The target is large ribosomal subunit protein uL23.

Target sequence: MKLMAYDIIVRPVITEKSSRMMEMNKYTFEVHPQANKSEILHAVETVFKVKVQSVHTAKVHSKPKRMGMAVGKSRAWKKAIVTVADGQKIEFFEGAGA

Starting binder: ESVLNVMLYVAFRLRRIAARRGYSDAEIREIMRELARFYRRLEARPLSDAERRRRAERLEREMERARARSYEEFLRRLRREIERLLRQ

Here is the predicted structure of the unmutated complex.
Amino acid sequence: MKLMAYDIIVRPVITEKSSRMMEMNKYTFEVHPQANKSEILHAVETVFKVKVQSVHTAKVHSKPKRMGMAVGKSRAWKKAIVTVADGQKIEFFEGAGA
Amino acid sequence: ESVLNVMLYVAFRLRRIAARRGYSDAEIREIMRELARFYRRLEARPLSDAERRRRAERLEREMERARARSYEEFLRRLRREIERLLRQ
């Protein structure tokens, strides 16, 4: 199956830790589990028009949760921490006037 | 789950839909701009965070159901639904 850039980047992950990392040009995303570092790098550069210096990936293991009612996805997922070139930033709402 | 995270989930879902429909980068940027405005206006209203999240999720569901035949129709429906959700 051919993965498009928008298939590779599932969503940004915003936590207190990831927000602090953004001050260091590091951005955290949930990514497609089959995407490798090179595919993630290219997808981020394509979608956000930035230059990526490095990509670190990790799997986040699923844990039992109360599942029945939620639209939530309490399942294993792949995390990517992407370091962007100095002087560049990723804006998740592109052109939002903020 | 914070309101911001829900809005980002919603925004990236709609971004993916727009990209799969072949909308241009400029058109997708306008959609994202509308979603950013929605988030800021939603945050400004005297609502609980639970209610803010529910309205964001409702926007996603309504736009996923919409059978827009063009970018212009999609954007028009997006704006309408946003105004409807802010008036509640």

All structures and effects described here are a model's predictions, plausible but untested by experiment.

## Design 1

Problem: Binder R33, in helix 2, only grazes target E94 and A96. What does R to I at position 33 do?

Solution: Predicted binding is unchanged, so the starting binder remains the incumbent, the best design so far. I33 rests against target G95, while binder L4 loses target I14. The arginine appears to contribute little.

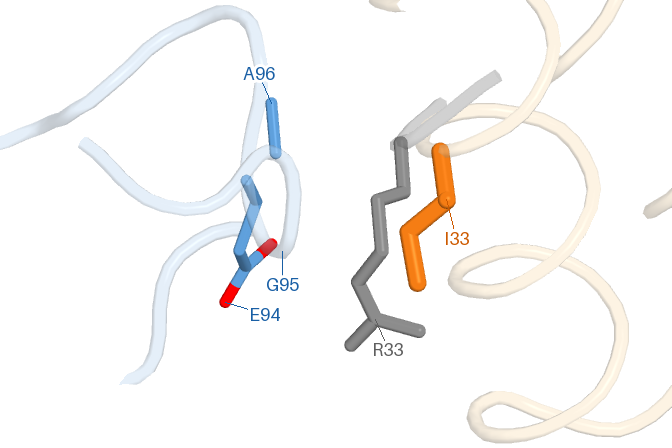
R to I at position 33 near target E94, G95 and A96, with the old side chain gray, the new one orange and target residues blue. Here and below, any dashes link polar atoms that lie close in one sampled model; the description keeps to bonds found in a majority of the models.

## Design 2

Problem: Binder R16 lies against target Y6 and forms a salt bridge with D7; binder R40 brushes target A96. How do R to F at position 16 and R to E at position 40 fare together?

Solution: The design ranks far worse and is dropped. The model cannot place the binder reliably. Losing the salt bridge may matter, but neither mutation can be blamed individually.

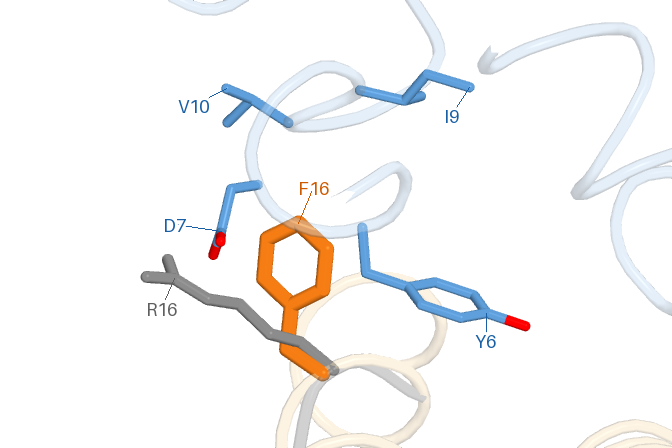
R to F at position 16, laid onto the incumbent's pose, near target Y6, D7, I9 and V10.

## Design 3

Problem: Binder M7, in helix 1, scarcely reaches target F93. What follows from M to Q at position 7?

Solution: The mutation is predicted to be harmless, and the incumbent stays. Q7 is equally peripheral, which probably explains the tolerance. Binder Y39 replaces A36 against target F93.

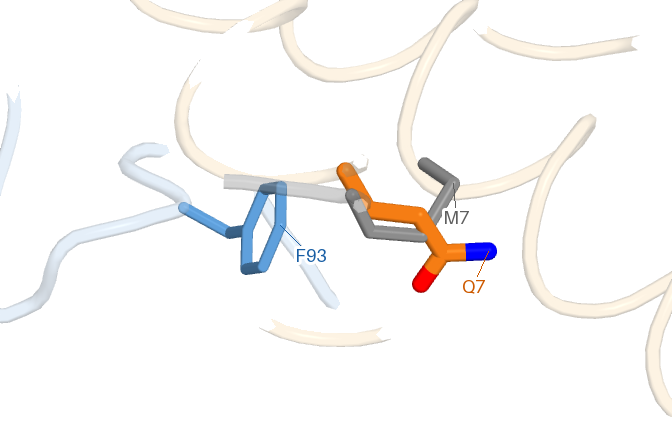
M to Q at position 7, beside target F93.

## Design 4

Problem: Binder E1, in the terminal loop, forms a salt bridge with target R11. What about E to I at position 1?

Solution: Computed binding goes down, so E1 stays. I1 finds no lasting partner, and binder L4 and L8 lose target I14 and P12, respectively. The charge pair may steady the start of helix 1 in this pose.

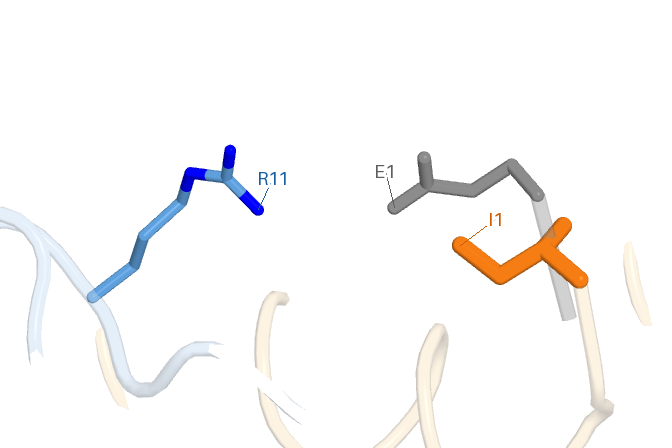
E to I at position 1, with target R11.

## Design 5

Problem: Binder L8, in helix 1, touches target P12, I14, F92 and F93; binder R52, in helix 3, has no stable target contact. What happens with L to I at position 8 and R to K at position 52?

Solution: The design ranks better and becomes the incumbent. I8 touches target I14 and F92, and K52 remains unengaged. Binder Y9 gains target P12 and a hydrogen bond to the I14 backbone, while binder L4 moves from target I14 to F93. Binder E1 loses its salt bridge and N5 its hydrogen bond. Isoleucine, branched nearer the backbone, may reseat helix 1, though the two mutations are not tested separately.

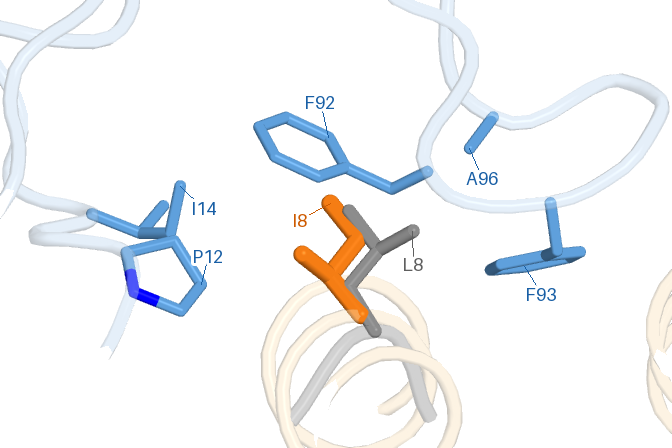
L to I at position 8, with the old binder laid onto the new pose, near target P12, I14, F92 and F93.

## Design 6

Problem: Binder D25, in helix 2, forms a salt bridge with target K49. How does D to I at position 25 fare?

Solution: Predicted binding is greatly reduced, and D25 stays. I25 touches K49 but cannot complement its charge, the likely cause. Although binder A36 gains target G95, binder Y9 loses target P12, and binder R16 loses a hydrogen bond to the target V10 backbone.

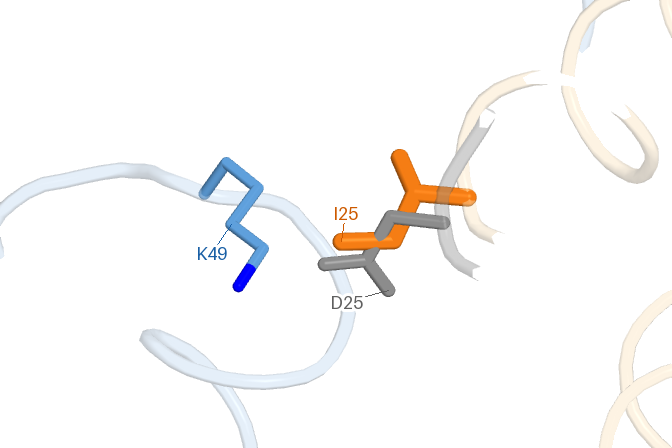
D to I at position 25, beside target K49.

## Design 7

Problem: Binder A11, in helix 1, sits against target F93. What does A to H at position 11 do?

Solution: Computed binding goes down sharply, so A11 stays. No reliable pose emerges, perhaps because a histidine ring cannot fit where a methyl group meets F93.

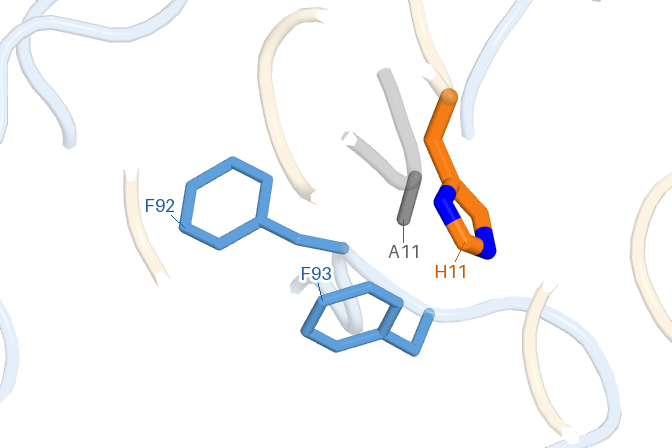
A to H at position 11, near target F92 and F93.

## Design 8

Problem: Binder N5, early in helix 1, touches target I14. What is the effect of N to L at position 5?

Solution: The design is predicted to bind more weakly and is discarded. L5 still touches I14, but binder I8 loses that residue and binder R15 loses target F48. Leucine may disturb neighboring packing despite suiting a hydrophobic partner.

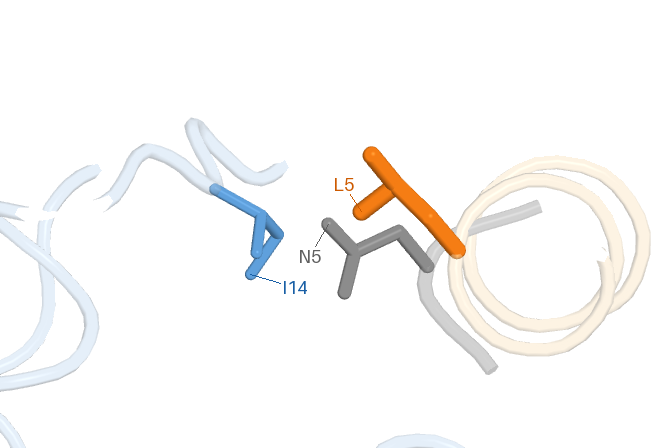
N to L at position 5, beside target I14.

## Design 9

Problem: Binder Y9 touches target P12 and I14 and hydrogen-bonds to the I14 backbone. Binder F12 nestles among target Y6, I9, R11, P12 and F48. What follows from Y to M at position 9 with F to L at position 12?

Solution: The pair ranks far worse and is dropped. M9 has no lasting contact, and L12 loses target Y6 and I9. Leucine probably fills the site less completely than the ring, though either mutation could be responsible.

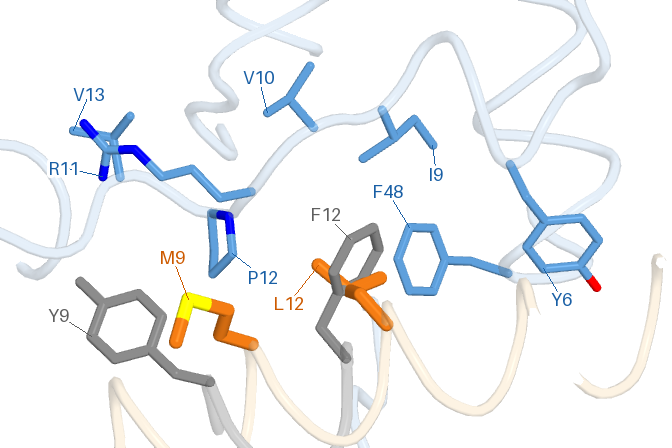
Y to M at position 9 and F to L at position 12, near target Y6, I9, R11, P12 and F48.

## Design 10

Problem: Binder A19, in helix 1, touches target Y6, and binder D25 pairs with target K49. How do A to T at position 19 and D to Q at position 25 fare?

Solution: Together they are predicted to be harmful, and neither is kept. Both positions retain their partners, but the salt bridge disappears, as do hydrogen bonds from binder R15 and R16 to the backbone of target V47 and V10. This fits a need for negative charge at position 25, although T19 may contribute.

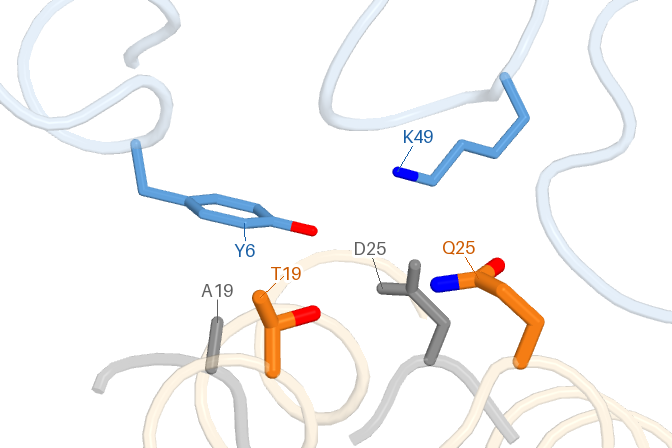
A to T at position 19 and D to Q at position 25, with target Y6 and K49.

## Design 11

Problem: Binder Y9 engages target P12 and I14. Binder R15 touches target Y6 and F48 and hydrogen-bonds to the V47 and E91 backbone. What about Y to W at position 9 with R to A at position 15?

Solution: Predicted binding is essentially unchanged, and the incumbent stays. W9 lies against target R11, and A15 keeps only target Y6. Binder I8 and I28 gain target P12 and Y6, respectively, possibly offsetting the lost hydrogen bonds.

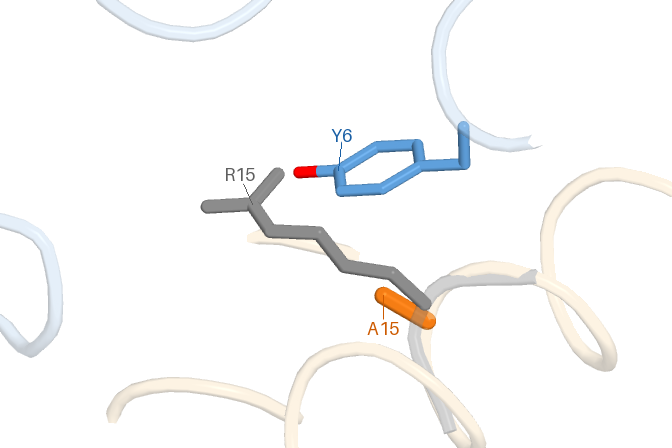
R to A at position 15, with the old binder laid onto the new pose, beside target Y6.

## Design 12

Problem: Binder Y9 still touches target P12 and I14 and bonds to the I14 backbone. What does Y to Q at position 9 do?

Solution: Computed binding goes up, making this the incumbent. Q9 hydrogen-bonds to the backbone of target P12, and binder I8 regains contact with that proline. The slimmer amide may satisfy the backbone while leaving its neighbor room.

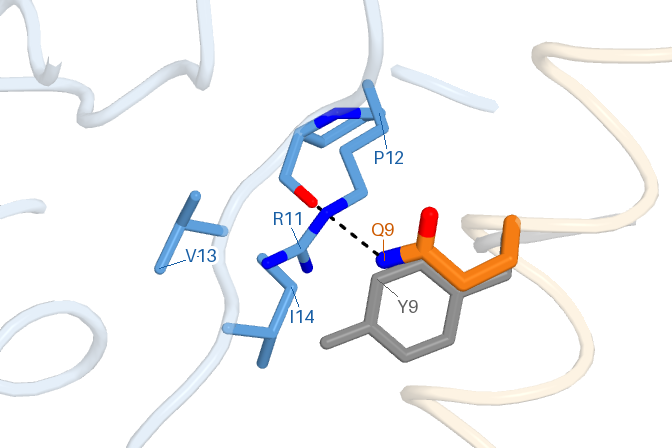
Y to Q at position 9, near target R11, P12, V13 and I14.

## Design 13

Problem: Binder R16 touches target Y6 and hydrogen-bonds to the V10 backbone; binder I28, in helix 2, has no stable target contact. What happens with R to W at position 16 and I to V at position 28?

Solution: The design ranks about the same and is not adopted. W16 keeps Y6 without the hydrogen bond, V28 stays unengaged, and binder R20 loses its salt bridge with target D7. Aromatic packing may compensate.

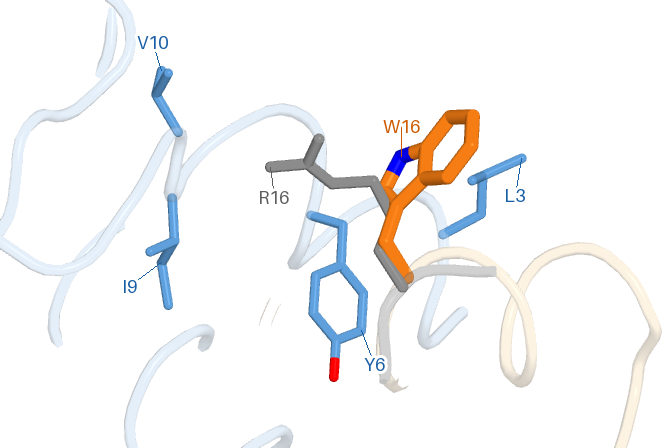
R to W at position 16, near target L3, Y6, I9 and V10.

## Design 14

Problem: Binder A36, in helix 2, rests against target F93 and E94. How does A to G at position 36 fare?

Solution: The design is predicted to bind more tightly and becomes the incumbent. G36 only skims those residues, but binder M32 gains a backbone-to-backbone hydrogen bond with target E94, and binder R16 bonds to the target I9 backbone. Glycine usually costs helix stability, yet here it may let the backbones approach.

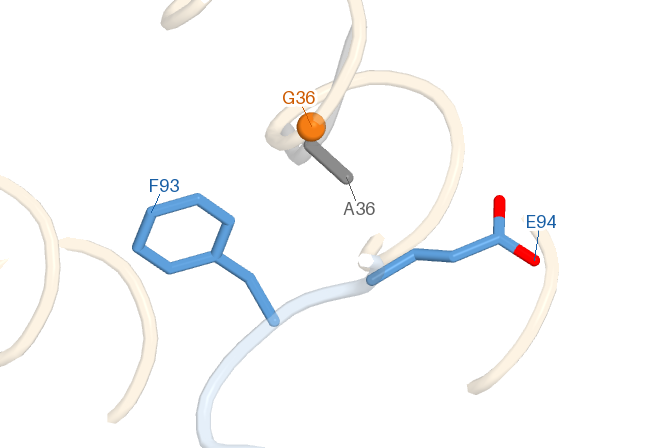
A to G at position 36, beside target F93 and E94.

## Design 15

Problem: Binder N5 touches target I14, and binder Q9 bonds to the target P12 backbone. What follows from N to E at position 5 with Q to R at position 9?

Solution: Predicted binding is much reduced, and both mutations are dropped. E5 keeps I14, but R9 holds no steady contact and binder I8 loses target F93. The lost hydrogen bond or repulsion of R9 by target R11 could be responsible, though E5 may share the blame.

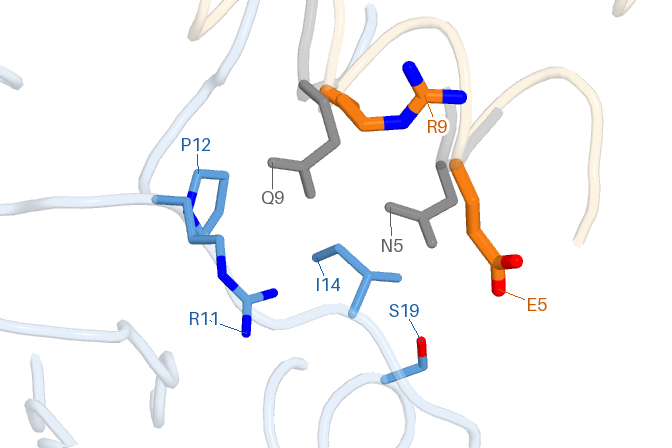
N to E at position 5 and Q to R at position 9, near target R11, P12, I14 and S19.

## Design 16

Problem: Binder G36 lightly brushes target F93 and E94. What does G to E at position 36 do?

Solution: The design ranks worse, so G36 stays. E36 touches target F93, E94 and G95, but binder M32 loses its backbone bond to E94. As with alanine, a side chain here seems to hold the backbones apart.

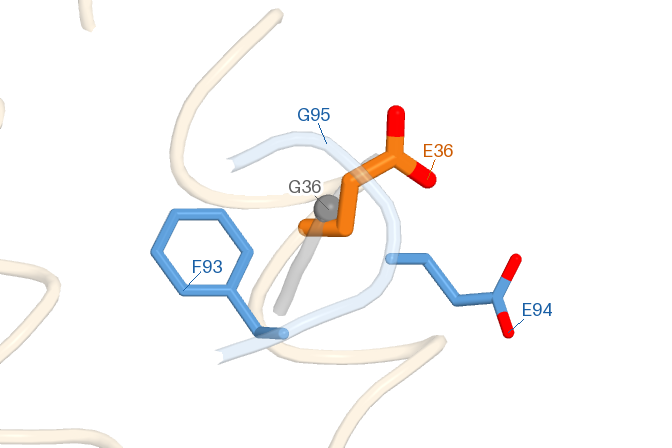
G to E at position 36, near target F93, E94 and G95.

## What the target wants

Design 14 is the best overall and ranks far better than the start. It carries L to I at position 8, Y to Q at position 9, A to G at position 36 and R to K at position 52.

Final binder: ESVLNVMIQVAFRLRRIAARRGYSDAEIREIMRELGRFYRRLEARPLSDAEKRRRAERLEREMERARARSYEEFLRRLRREIERLLRQ

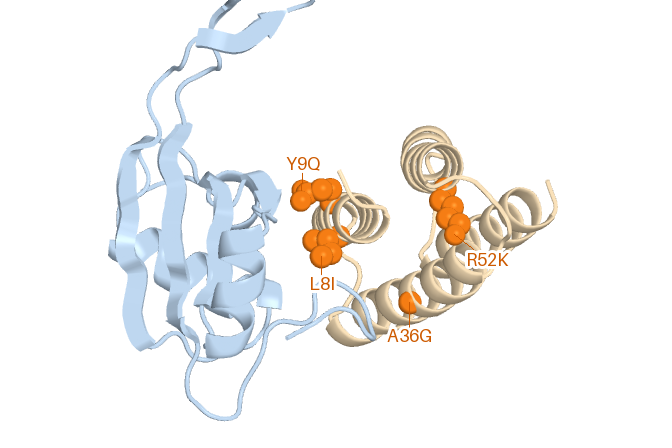
The final complex, with the target pale blue, the binder pale orange and the mutated side chains as orange spheres.

The predictions favor a helix 1 with closely fitted hydrophobic residues: binder I8 against target P12, I14, F92 and F93, a small A11 against target F93, and an aromatic F12 reaching target Y6, I9 and F48. The evidence for I8 and F12 comes from paired mutations. Around this core, they favor amides at binder positions 5 and 9, the latter bonding to the target backbone. On helix 2, they favor an acid at position 25 facing target K49, and glycine at position 36.

Binder R15 and R16 also bond to the target backbone, though each is replaceable in one paired design. The predictions disfavor removing the charge at position 25, adding bulk at 11 or 36, and swapping asparagine for leucine at 5.